# Editing a minibinder against an RNA 2',3'-cyclic phosphodiesterase

Target, an RNA 2',3'-cyclic phosphodiesterase from the TACK group: MSRESLIRCFIAIDVDDPLIVSKLVEVQRGLQTQGSKLKLVEPENLHLTLFFLGEQPPSVVERVKGVLSELSFSPFTLKLKGIGAFPSIDRPRVIWVGISEGFEHVREIYSHLRPKLLSIPLRLESESRFEPHVTLARVKFSGYALRKTLSSLREVEIGFQEVKSIRLKKSTLTPRGPIYETIYEARCEGEA

Starting binder, 63 residues: MAKLTPEERKEAVRLVRLFQKAWEEGDDTMMSMSSMRRLNALLKKHGDDPMTDASLSRFLRSQ

Here is the predicted structure of the unmutated complex.
């Protein structure tokens, strides 16, 4: 009796422009302050999640690829600006970078894809909970220096990430953290 | 003081377990910002503010 391996997957926009990644890594380095302990997102893993799909059989993954293969969108940019923290700068657990421009394009793509994905037997979060973000770090514990640094970064300008594809990503857990691999790519219109 | 309704308890337990799993695996794709805000609101209502490893574990043991 054979069993198919499940594939942990999600749909995302990668933050992979080298200049943007370099700036975010510089921010991450500055977050590592006295009296705090952080778990940084690896530079190659920086992304904005549209849908977390969970662990799925290959047959479901192929249906998801089918949905993405029909996606059509024009290229756009995301302006990354400002470092924030959840639940707050004073009690940070998750540190993220903000999107000050271009989010409406992400929402349009999300709204287009969601009903098509629901035709597949998948569990998706409520549409009212769509609040994508780009995580930089998770905080084990924080000291005064970290909270002061976060206050100084509220309005830092990172730059513009061009979005030319929406990707289906596979997540594999390793002792050093997750490895993400693109297993399908929906490219924008007019890509030459 | 305020207590979670039965539905709120079920939701909070699910979200705590999801948060703990995402945290231990280091995989931030598993839980949206909105879901984290909802979890924080439920824990606050229950009386377990802030969201610490100890408070999450304590919440689960009380269920």

The binder's first helix lies against target Arg93 and Arg138. The loop after it reaches target Phe10, His47, Phe52 and Tyr180, and the second helix covers target Phe86 and Trp96. A later loop passes target Arg91 before the third helix begins.

Every structure, gain, loss and tie here is computed rather than measured. Each round edits the template, the best design so far, and is compared with it.

## Round 1: E25R, G26I and M33L

Problem: Say what E25R, G26I and M33L do to the interaction.

Solution: They are predicted to loosen it greatly, so the template stays. Binder Glu25 normally pairs with target Arg8, loop residue Gly26 grazes target Pro178, and Met33 nestles against target Phe86 and Trp96. The variant cannot be placed reliably, so charge repulsion, lost glycine flexibility and poorer packing are only possible causes.

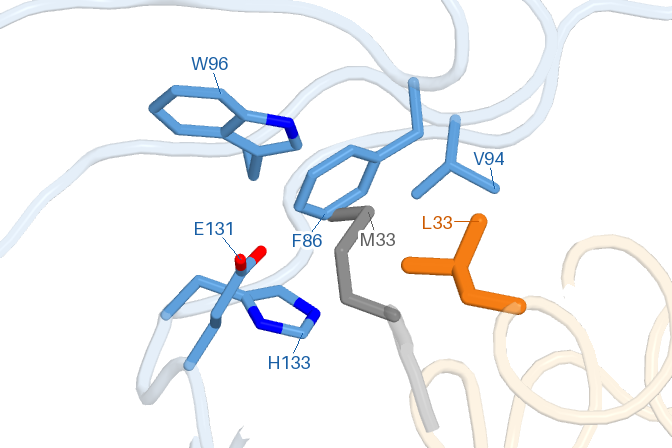
M33L beside target Phe86 and Trp96, with the old side chain gray, the new one orange and target residues blue. Each close-up shows one of several predicted models, with close polar atoms joined by dashes; some don't hold up in repeat predictions, and the text doesn't count them.

## Round 2: M36I

Problem: Might the M36I variant bind more poorly?

Solution: No; predicted binding is similar, and the template stands. In the second helix, branched isoleucine keeps methionine's contact with target Phe86 but misses Val94, suggesting that the extra reach is dispensable.

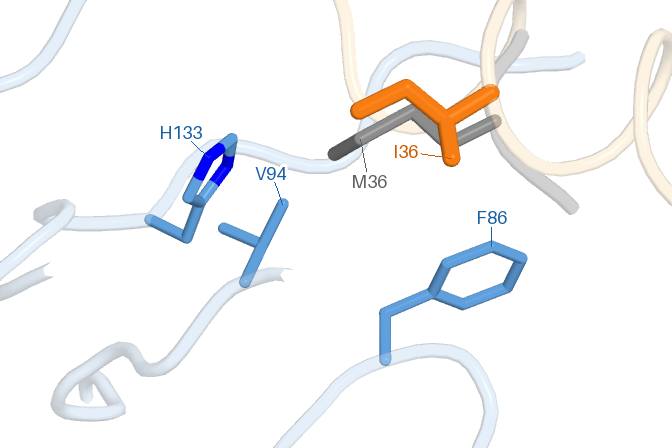
M36I near target Phe86 and Val94.

## Round 3: T29D, M30A and M36L

Problem: Do T29D, M30A and M36L weaken the interaction?

Solution: Yes, the modelled interaction weakens, and the edits are dropped. Binder Asp29 trades packing among aromatic rings for hydrogen bonds to target His47 and Tyr180. Binder Ala30 scarcely reaches target Phe52, and Leu36 misses target Val94. Burying a charge among rings may be costly, but no edit is isolated.

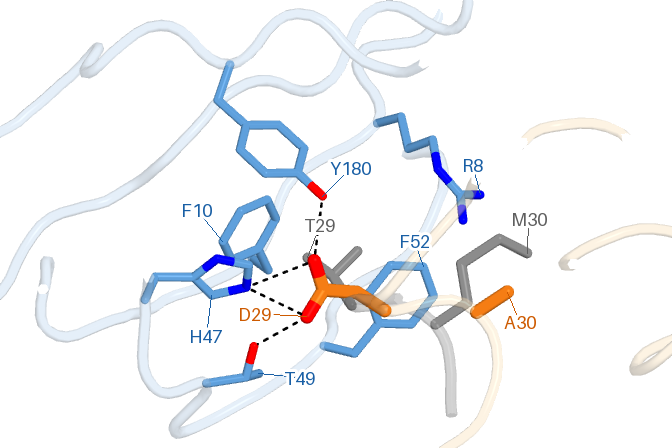
T29D and M30A near target His47, Phe52 and Tyr180.

## Round 4: D28P

Problem: Does D28P reduce the binder's affinity?

Solution: No, computed affinity seems steady, and the template is unchanged. Proline still rests on target Thr135 but lacks aspartate's hydrogen bonds to target Thr135 and Tyr180, which apparently contribute little overall.

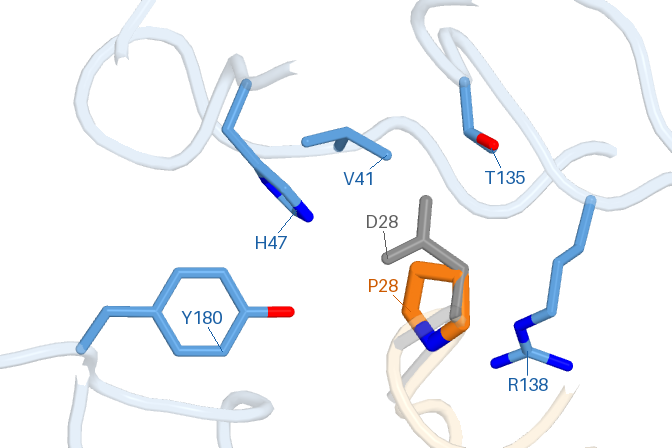
D28P near target Thr135 and Tyr180.

## Round 5: T29A

Problem: Evaluate the effect of T29A on affinity.

Solution: Predicted affinity increases, and T29A enters the template. Threonine touches target Phe10, His47, Phe52 and Tyr180, whereas alanine keeps only Phe10. Neighbouring binder Asp28 exchanges its hydrogen bonds for a salt bridge to target Arg138. A smaller side chain with no hydroxyl to bury may let the loop settle more comfortably.

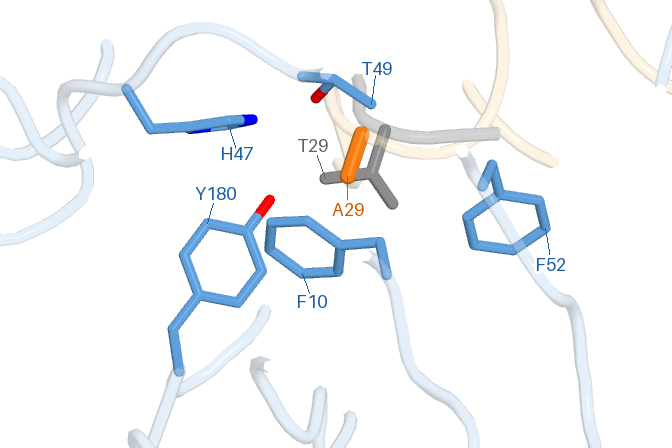
T29A among target Phe10, His47, Phe52 and Tyr180.

## Round 6: T52S

Problem: Is T52S tolerated without loss of affinity?

Solution: Yes, with predicted affinity unchanged; the template keeps Thr52. This loop threonine only brushes target Arg91 and Arg93, and serine still brushes Arg93, so the missing methyl probably matters little.

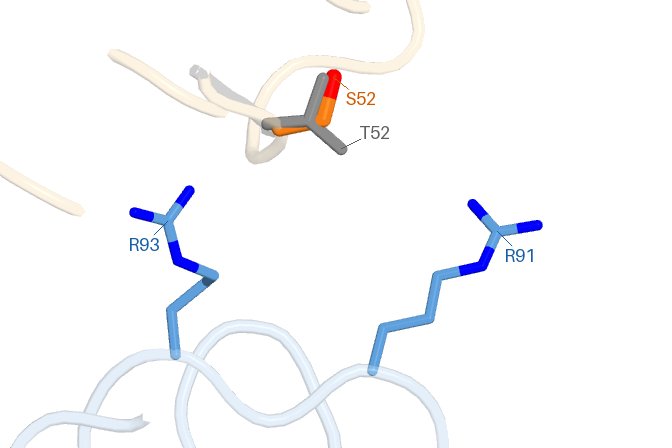
T52S near target Arg91 and Arg93.

## Round 7: W23Q and P50S

Problem: Say what W23Q and P50S do to the interaction.

Solution: They tighten the modelled interaction, and both join the template. In the binder's first helix, Trp23 leans on target Arg93, Arg138 and Val139. Glutamine, whose amide both donates and accepts hydrogen bonds, instead bonds to Arg138 and the backbones of the other two. Binder position 50 skims target Arg91 either way, making W23Q the likelier contributor, though it is not tested alone.

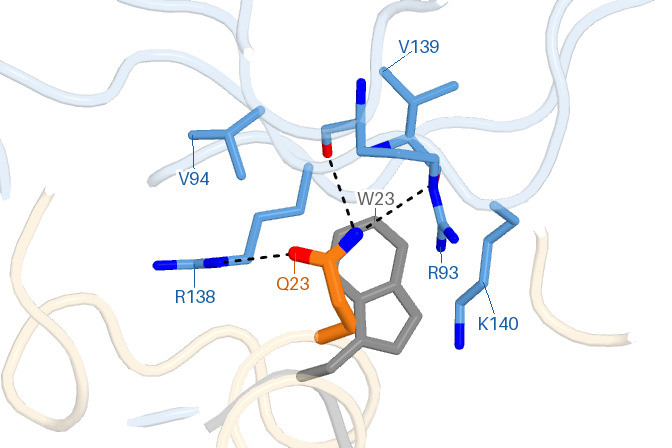
W23Q near target Arg93, Arg138 and Val139.

## Round 8: E25M and S34D

Problem: Might a variant with E25M and S34D bind more poorly?

Solution: No; similar binding is expected, and neither edit is kept. Binder Met25 retains contact with target Leu173 but forfeits the salt bridge to target Arg8. Binder Asp34 hydrogen-bonds to target Ser128 instead of Glu125 and the Arg129 backbone. These changes may be minor or may cancel.

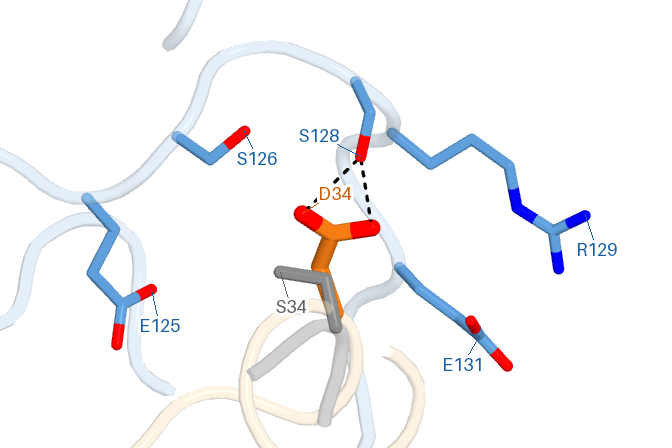
S34D near target Glu125, Ser128 and Arg129.

## Round 9: D28I and D49L

Problem: Do D28I and D49L weaken the interaction?

Solution: Yes, the predicted weakening is large, and the template stays. Binder Ile28 adds packing against target Val41 and Tyr180 but loses the hydrogen bond to target Thr135 and the salt bridge to Arg138. Binder Leu49 loses both the salt bridge and the backbone hydrogen bond to target Arg91. Hydrophobic bulk seems a poor exchange beside these polar groups, though either edit could dominate.

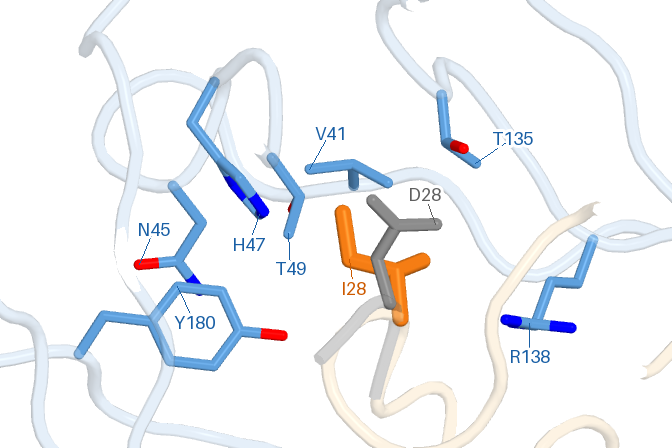
D28I near target Val41, Thr135 and Arg138.

## Round 10: S35T and T52I

Problem: Do S35T and T52I reduce affinity?

Solution: Yes, computed affinity falls sharply, and both are discarded. Binder position 35 still hydrogen-bonds to target Glu125, and position 52 still grazes target Arg93, so their contacts do not explain the drop. Elsewhere, binder Gln23 loses its bond to target Val139, perhaps reflecting a shifted fit.

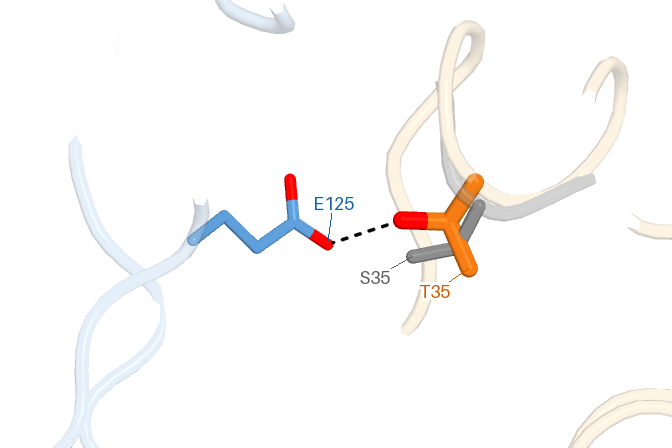
S35T beside target Glu125.

## Round 11: F19R and E24Q

Problem: Evaluate the effect of F19R and E24Q on affinity.

Solution: Predicted affinity decreases greatly, so the template stands. In the first helix, binder Phe19 lies against target Phe86 and Arg93; arginine gives up that packing and brings positive charge toward Arg93. Binder Gln23 also loses its hydrogen bonds. Position 24 makes little contact before or after, which points tentatively to F19R.

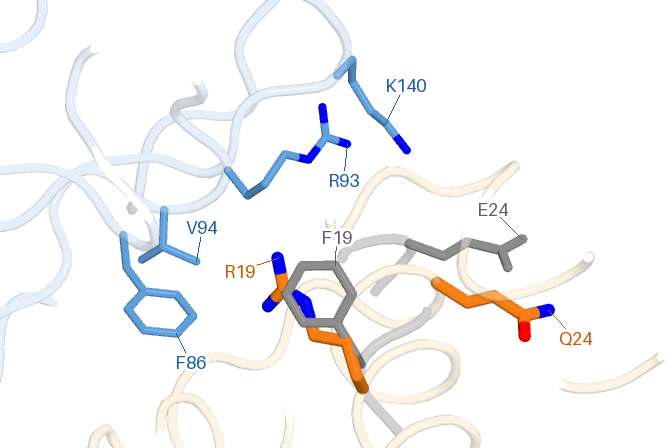
F19R and E24Q near target Phe86, Arg93 and Lys140.

## Round 12: E25S, D28S and D49N

Problem: Are E25S, D28S and D49N tolerated without loss of affinity?

Solution: Yes, predicted affinity even improves, and all three enter the template. Their salt bridges disappear, yet binder Ser25 still touches target Leu173, Ser28 hydrogen-bonds to target Arg138, and Asn49 keeps its backbone bond to target Arg91. Neutral polar groups may preserve useful contacts while shedding water more cheaply than acids, but each edit's share is unknown.

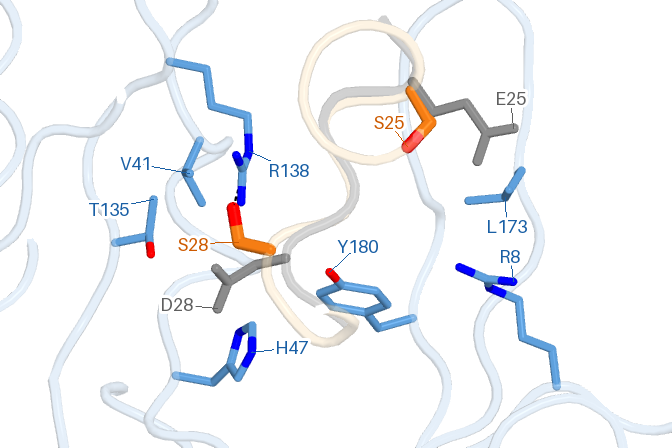
D28S and E25S near target Arg8, Arg138 and Leu173.

## Round 13: F19D and A22W

Problem: Say what F19D and A22W do to the interaction.

Solution: They are predicted to loosen it severely and are dropped. Binder Asp19 gains a salt bridge to target Arg93 but abandons packing on target Phe86 and Val94. Bulky binder Trp22 presses against target Val94 and Arg138, while binder Gln23 loses its former hydrogen bonds. Lost aromatic packing, crowding or both may be responsible.

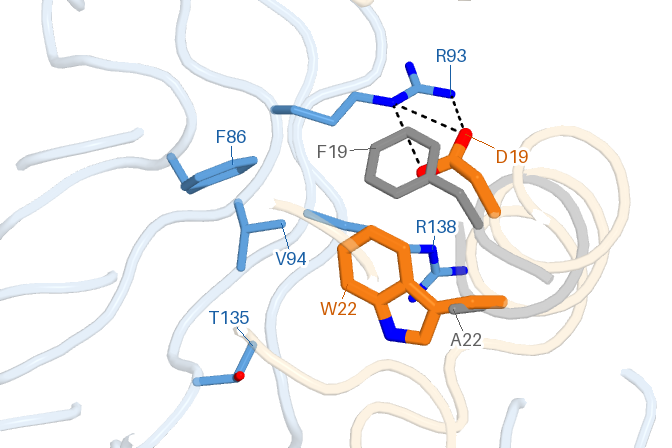
F19D and A22W near target Arg93, Val94 and Arg138.

## Round 14: S32N

Problem: Might the S32N variant bind more poorly?

Solution: No; comparable binding is expected, and the template keeps Ser32. This loop position swaps a hydrogen bond to target Glu125 for contact with Glu127. New bonds from binder Ser34 to target Ser128 may compensate.

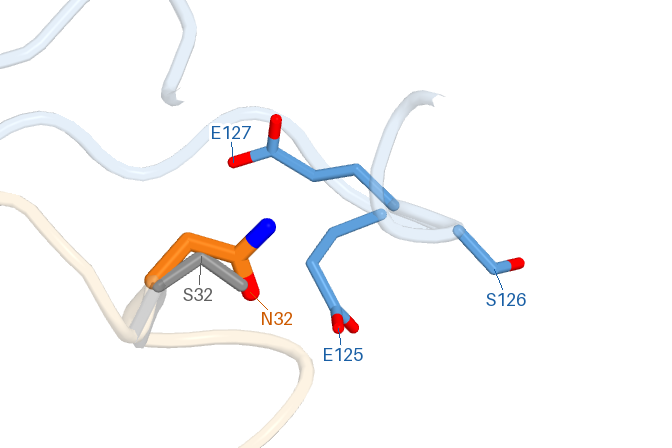
S32N near target Glu125 and Glu127.

## Round 15: D27M and N49Y

Problem: Do D27M and N49Y weaken the interaction?

Solution: Yes, the computed interaction weakens, and the template stays. Binder Met27 occupies aspartate's site without its salt bridge to target Arg8 or its hydrogen bonds to target Ser171 and Tyr180. Binder Tyr49 retains the backbone bond to target Arg91, so D27M is the more plausible cause.

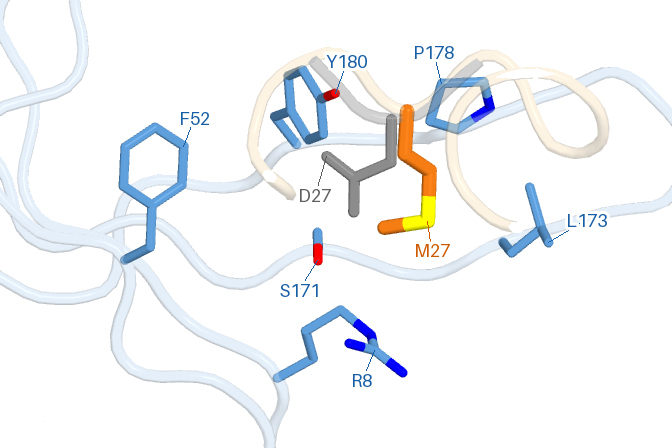
D27M near target Arg8, Ser171 and Tyr180.

## What this target wants

The best design carries W23Q, E25S, D28S, T29A, D49N and P50S. It is predicted to bind far better than the start, with a confidently modelled interface.

Final binder: MAKLTPEERKEAVRLVRLFQKAQESGDSAMMSMSSMRRLNALLKKHGDNSMTDASLSRFLRSQ

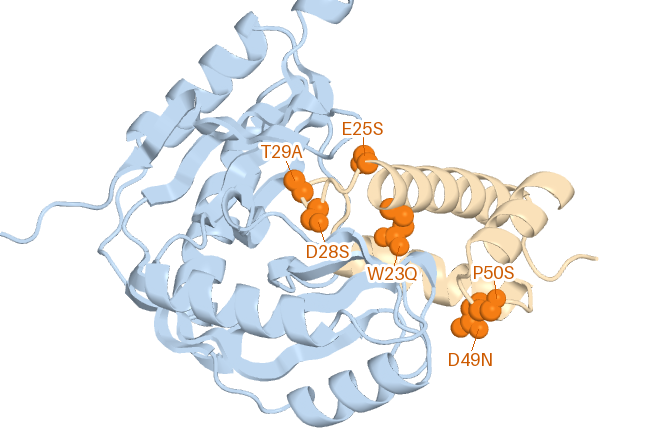
The final complex, with the target pale blue, the binder pale orange and changed side chains as orange spheres.

The predictions favor a binder with aromatic Phe19 against target Phe86, Arg93 and Val94, a hydrogen-bonding amide at 23, and acidic Asp27 facing target Arg8. They also favor small, nonpolar Ala29 beside target Phe10, the only gain traced to a single edit, and neutral polar residues at 25, 28 and 49. Binder methionines 30, 33, 36 and 51 supply further packing, while binder Arg37 and Asp53 form salt bridges that remain untested.

Judging from combined edits, the predictions disfavor charge at binder positions 19 and 29, hydrophobic bulk at 22, 27, 28 and 49, and the pairing of S35T with T52I. Added contacts or salt bridges do not by themselves improve predicted binding.